# Nanobody substitutions against Pseudoalteromonas gp17

The target is the tail completion protein gp17 from Pseudoalteromonas.

Target sequence: MINTAVTQILYQLSDEVYEREVPSNAILPALCYRPVTDRPNETLDLTGYREARYQISAVATNSTEAAALAKQLRNHLKHLAGAFEGINISLIKEENTTPDFSGDPNVYRSIIDFTFYYGEQP

Starting nanobody, numbered sequentially along the chain: QVQLQQSGGGLVQAGGSLRLSCAASGRTDGYPTMGWFRQAPGKEREFVGGINWLLGTTTYADSVRGRFTISRDDAKATVYLQMNSLKPEDTAVYYCATGLRFRISDDEGKYDIWGQGTQVTVSS

In silico complex, binder last:
Amino acid sequence: MINTAVTQILYQLSDEVYEREVPSNAILPALCYRPVTDRPNETLDLTGYREARYQISAVATNSTEAAALAKQLRNHLKHLAGAFEGINISLIKEENTTPDFSGDPNVYRSIIDFTFYYGEQP
Amino acid sequence: QVQLQQSGGGLVQAGGSLRLSCAASGRTDGYPTMGWFRQAPGKEREFVGGINWLLGTTTYADSVRGRFTISRDDAKATVYLQMNSLKPEDTAVYYCATGLRFRISDDEGKYDIWGQGTQVTVSS
């Protein structure tokens, strides 16, 4: 399942990885991921291949730290391909960034969308 | 592939100073942290200090705080360990290491790539 592969990849960078929301008592900095879409690739020769879009946030107590963690995330994912938890990732594409609209003055987020192009291993 | 090349060790009298170098080469852009460790004869490897490249922040083990300073030269992709007020108990093989983890860690298991080691000997 692609969600498990994404989790494995993010744990390479941090012990603090959360799905959907970072808990109020979490140790920062942390990574947070949210599935956006997961759809089939429309190429007939690649039946079983999929595209999963994830929103991944670098969450910190200050903007400099959030931006630095996000920079590392970008640098790591742009070179990443191979097998993760029975999933073969062929490419990870950065799509866009999203403005932080949190109301919490002590939490800073750098929010980036990525598309994971993948297939399940036989 | 990332590689780490160390230099700068040697013999020094107690109270003296040495500077160790750890030069990184290869694809380094995903490796935000560098740690320094040391291993004295018959002892386990212990954390000395570390730096986060992206933040410029440093941390040190209590035994060396105030005497050792970690710095970097981004143009040379090199991290330095400046060791002042050296004591005989600082005698060890010193290692630099880098890893994918964003936070500086005192756990050697969090580091993926290691330098070859540099002997430092402090005579009394």

Every structure here is computed, and every verdict on binding is a prediction drawn from a modeled interface, with nothing measured.

Step 1. For R27→Y with D29→G, both in the nanobody's CDR1, the predicted binding verdict is unfavorable. R27 rests against target H79, while D29 hydrogen-bonds to target N75 and H79 and forms a salt bridge with K78. Tyrosine finds no lasting contact, and glycine, lacking a side chain, only grazes N75. Either loss could explain the decline. The starting design remains the template, the best design so far on which each step builds.

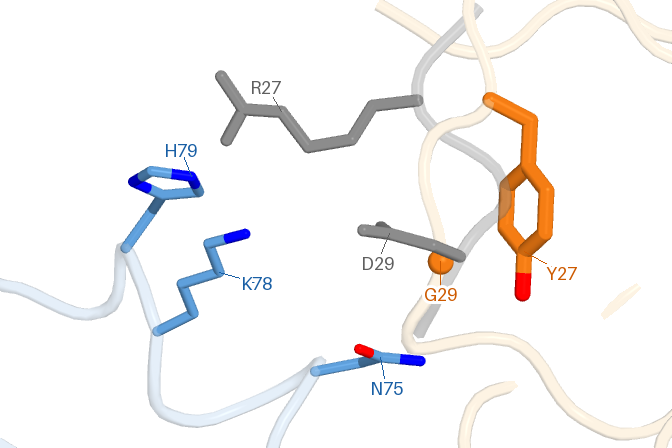
R27→Y and D29→G beside target N75, K78 and H79, with old side chains in gray, new ones in orange and target residues in blue. These views use one predicted model apiece and draw its polar contacts as dashes; some don't hold up in repeat predictions, and the text doesn't count them.

Step 2. The mutant combining D29→H and P32→L in CDR1 with R101→Q in CDR3 is expected to bind far less avidly than the template. In the template, P32 sits against target Q72, and R101 hydrogen-bonds to the backbone of target Y11 and Q12, touches L13 and pairs with D15. The variant cannot be placed reliably on the target. Removing two charged partners at once is a plausible cause, though the larger leucine may contribute.

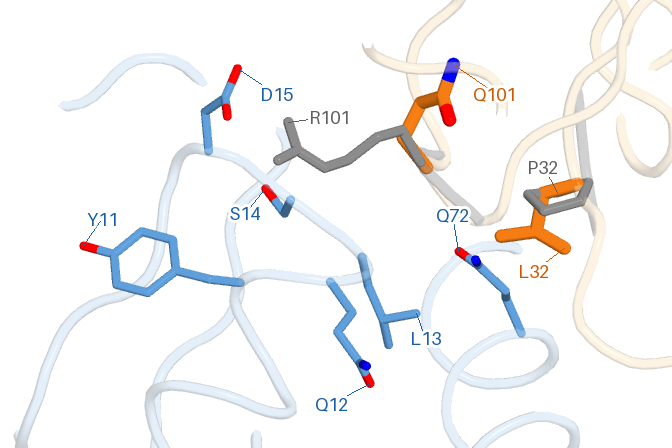
R101→Q and P32→L, laid onto the template's pose, near target Y11 to D15 and Q72.

Step 3. On this prediction, D29→Y with L55→V would make binding much weaker. L55, in CDR2, lies against T64, E65 and A68 on a target helix. Valine has less reach, and tyrosine puts a bulky neutral ring where a small acid sat. No dependable pose emerges, and the two effects cannot be separated.

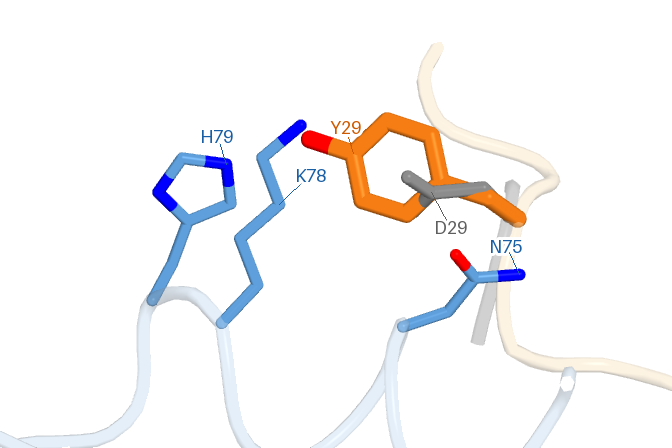
D29→Y with target N75, K78 and H79.

Step 4. With M34→V and R101→K, the modeled grip on the target tightens. Position 34, in CDR1, has no sustained target contact as either residue. K101 gives up arginine's contacts with target Q12 and L13 but keeps the hydrogen bond to the Y11 backbone and the salt bridge to D15. The nanobody's K110 now pairs with D15 too. A second positive charge at this acid may help, as might an internal effect of valine. Both substitutions enter the template.

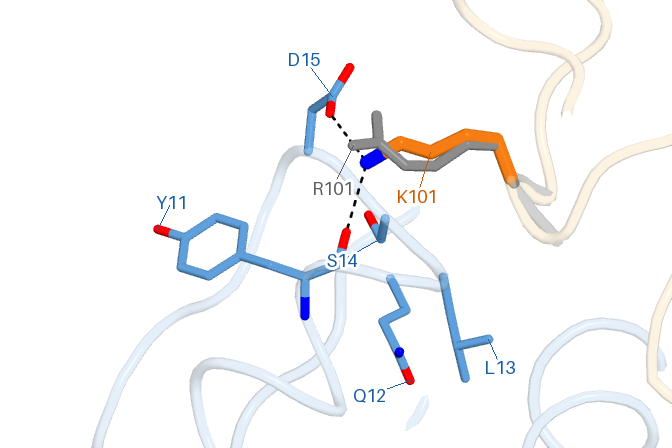
R101→K beside target Y11 to D15.

Step 5. Predicted binding by the K101→H variant trails far behind that of the template. Histidine is shorter than lysine and mostly uncharged at neutral pH, so it probably cannot serve both the target's Y11 backbone and D15. The model finds no convincing placement for this variant, and lysine stays.

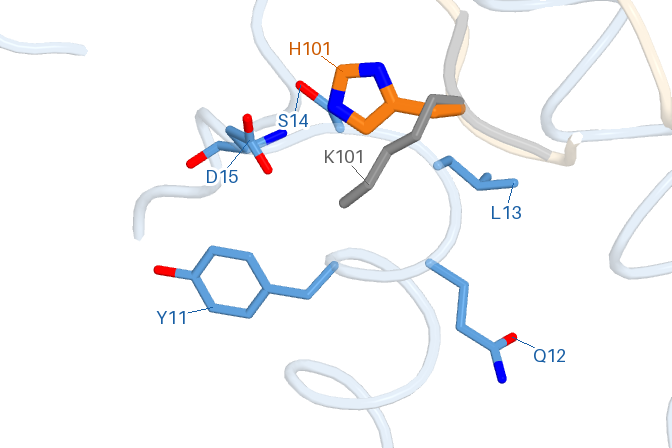
K101→H beside target Y11 to D15.

Step 6. Looking at P32→L with F102→T, the computed verdict is strongly unfavorable. F102, in CDR3, makes a backbone-to-backbone hydrogen bond with target L13 and nestles among target P29, E65, A68, L69 and Q72. A small polar threonine could hardly fill that space, which may be why the binding mode becomes uncertain. The leucine at 32 could share the blame.

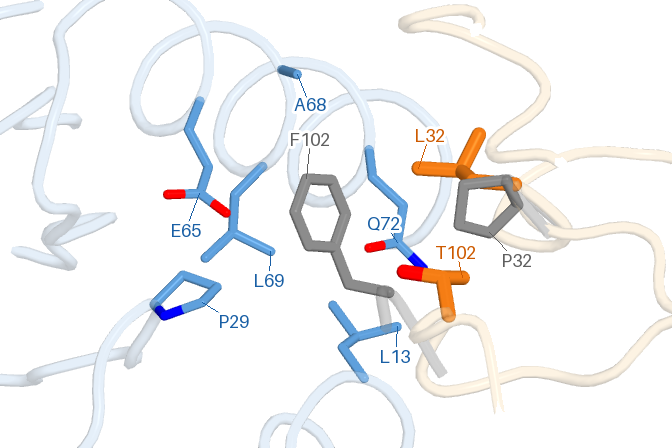
F102→T and P32→L, laid onto the template's pose, among target L13, P29, E65, A68, L69 and Q72.

Step 7. The K101→Y mutant is predicted to bind less avidly than the template. Tyrosine lies against target S14 and D15 and hydrogen-bonds to D15, but the salt bridge and the bond to Y11 disappear. Its neighbors also change: F102 loses target E65, and R103 trades its contact with target P29 for a hydrogen bond to the backbone of target L28. A neutral hydrogen-bond donor seems only a partial replacement for lysine.

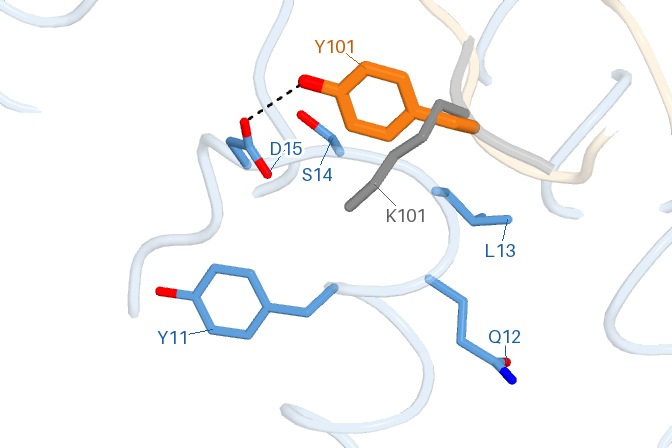
K101→Y with target Y11 to D15.

Step 8. By the model's estimate, P32→F with L54→P would weaken binding sharply. F32 still meets target Q72. In CDR2, however, L54 covers target A68, K71 and Q72, whereas proline only brushes A68. The losses spread across all three loops, as D29 loses its salt bridge to target K78, L55 leaves T64 and L100 leaves H76. Proline's constrained backbone or phenylalanine's bulk may be shifting the whole fit.

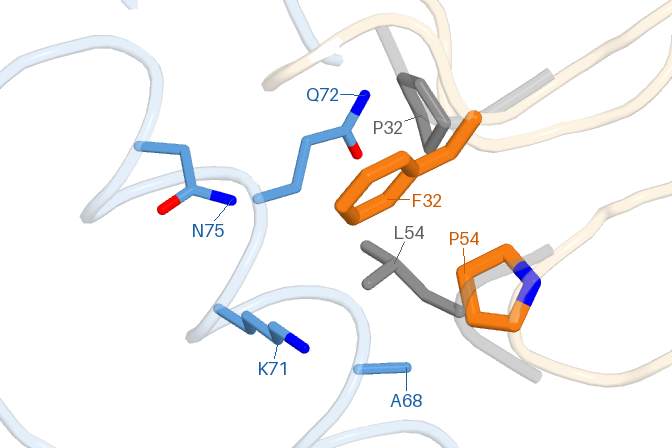
L54→P and P32→F against target A68, K71, Q72 and N75.

Step 9. The predicted grip of the L54→S variant loosens. Serine keeps only a faint contact with target A68, and F102 also slips off target Q72. This single substitution suggests that leucine's size and nonpolar surface matter here, covering the alanine and the hydrocarbon stems of K71 and Q72.

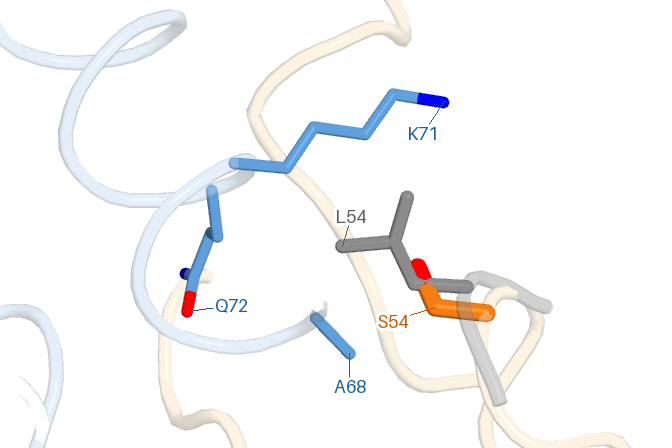
L54→S facing target A68, K71 and Q72.

Step 10. With P32→Y and F102→L, expected binding falls far below the template's. The template's contacts at these positions, with target Q72 and the pocket around L69, give way to an uncertain pose. Leucine is nonpolar but lacks phenylalanine's broad flat face, and tyrosine may crowd the spot proline occupied. Either could be responsible.

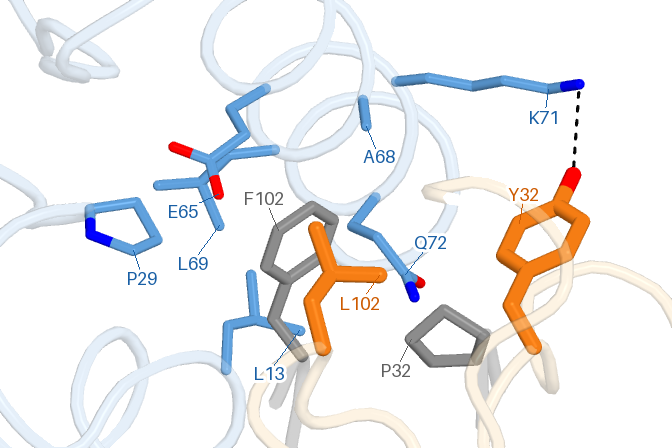
F102→L and P32→Y near target L13, P29, E65, A68, L69, K71 and Q72.

Step 11. For D29→E, P32→V and D112→L together, the predicted verdict is favorable. E29 still touches target N75 but loses aspartate's hydrogen bonds and its salt bridge to K78. V32 takes over proline's contact with target Q72, and position 112, in CDR3, has no persistent target contact before or after. The contacts do not explain the gain, though it shows that the K78 salt bridge is dispensable in this combination. All three substitutions carry forward.

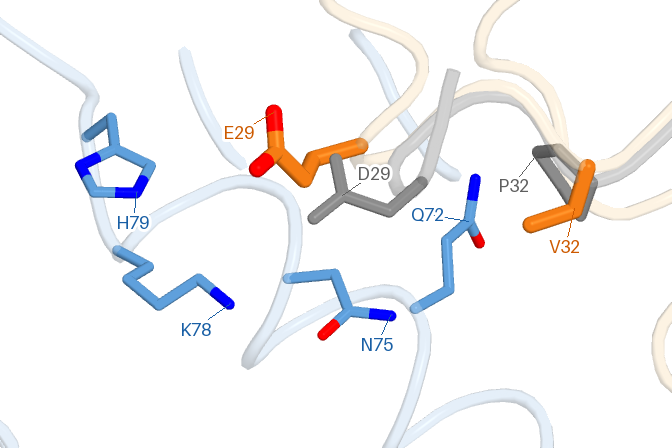
D29→E and P32→V beside target Q72, N75, K78 and H79.

Step 12. The F102→M mutant should, by prediction, bind far less avidly than the template. Methionine is large and nonpolar, yet no trustworthy pose survives the swap. With nothing else changed, this is the clearest sign that the pocket between the target's loop residue P29 and its helix around L69 prefers a rigid aromatic ring to a flexible chain.

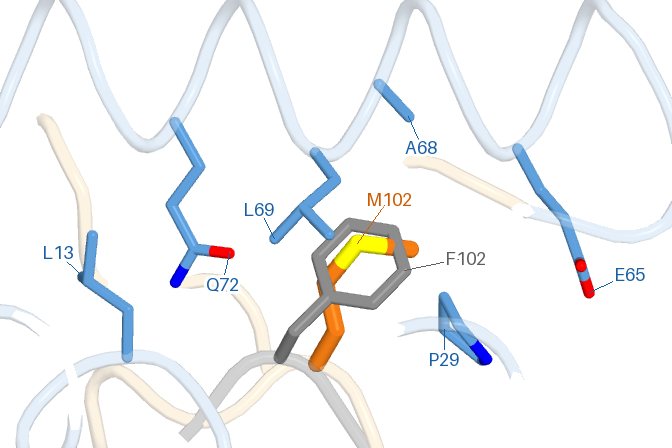
F102→M among target L13, P29, E65, A68, L69 and Q72.

Step 13. As modeled, L100→F would make binding much weaker. L100, in CDR3, sits against target Q12 and H76 and forms a backbone hydrogen bond with Q72. Phenylalanine keeps that bond and the H76 contact but loses Q12. The ring may fit poorly between the two target helices, although one lost contact hardly accounts for so large a drop.

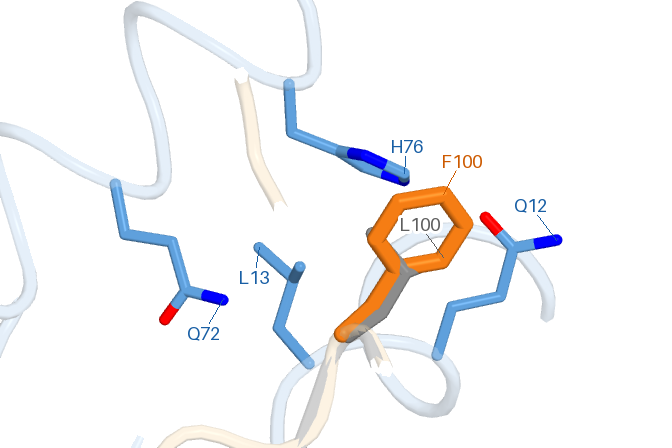
L100→F with target Q12, L13, Q72 and H76.

Step 14. With K101→L and F102→L, the computed grip loosens greatly, and the nanobody has no well-defined position on the target. One substitution removes the charge that meets target D15, and the other removes the ring from the neighboring pocket. Their shares are unknown, but the result agrees with the earlier single substitutions at both positions.

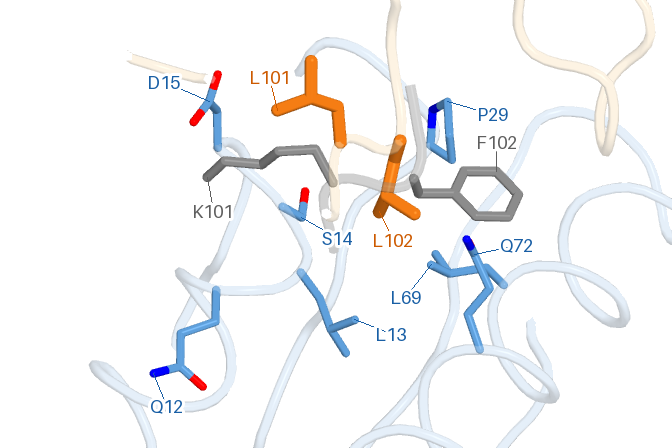
K101→L and F102→L near target Q12 to D15, P29, L69 and Q72.

Step 15. Predicted binding by the G30→A variant surpasses that of the template. G30, in CDR1, makes a backbone hydrogen bond with target Q72. Alanine preserves it and adds a contact with target H76. The new methyl group probably fills a small gap and may also steady the loop. The substitution is kept.

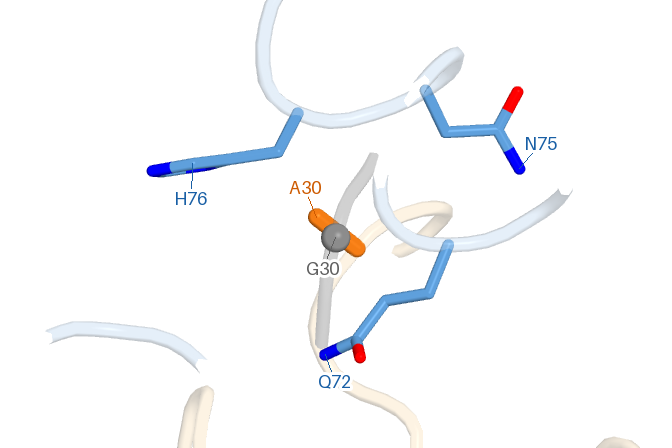
G30→A beside target Q72, N75 and H76.

The best design overall carries D29→E, G30→A, P32→V, M34→V, R101→K and D112→L. Its modeled interface is confident, and it is predicted to bind far better than the starting nanobody.

Final sequence: QVQLQQSGGGLVQAGGSLRLSCAASGRTEAYVTVGWFRQAPGKEREFVGGINWLLGTTTYADSVRGRFTISRDDAKATVYLQMNSLKPEDTAVYYCATGLKFRISDDEGKYLIWGQGTQVTVSS

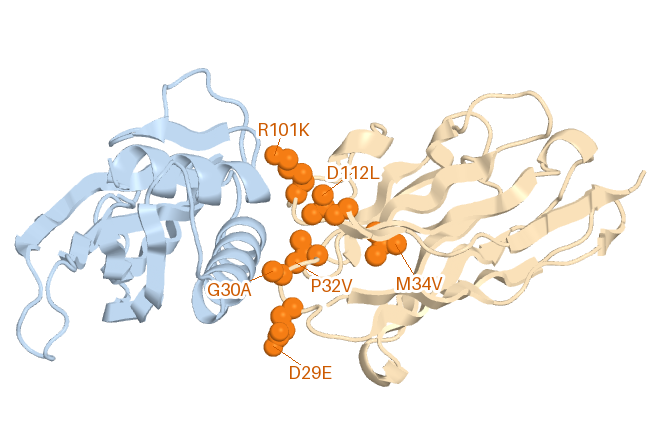
The final complex, with the target in pale blue, the nanobody in pale orange and side chains that differ from the start as orange spheres.

What the predictions favor on gp17 is a closely fitted CDR3. That means leucine at 100 between target Q12 and H76, a long positive side chain at 101 reaching D15 and the Y11 backbone, and phenylalanine at 102 against target P29, E65, A68 and L69. The nanobody's R103 and K110 add contacts with target P29 and D15. Each of positions 100 to 102 suffers from a single substitution, so the models argue against a ring at 100, a neutral residue at 101 and a non-aromatic one at 102.

Along the target's helix from T64 to H79, the predictions favor leucine at 54 over a small polar residue, and alanine at 30 over glycine. The best design also keeps L55 and R27, with an acid at 29 and a compact valine at 32, though none of these is tested alone. Larger residues at 32 and neutral ones at 29 appear only in combinations predicted to bind worse, which makes them choices to approach with caution.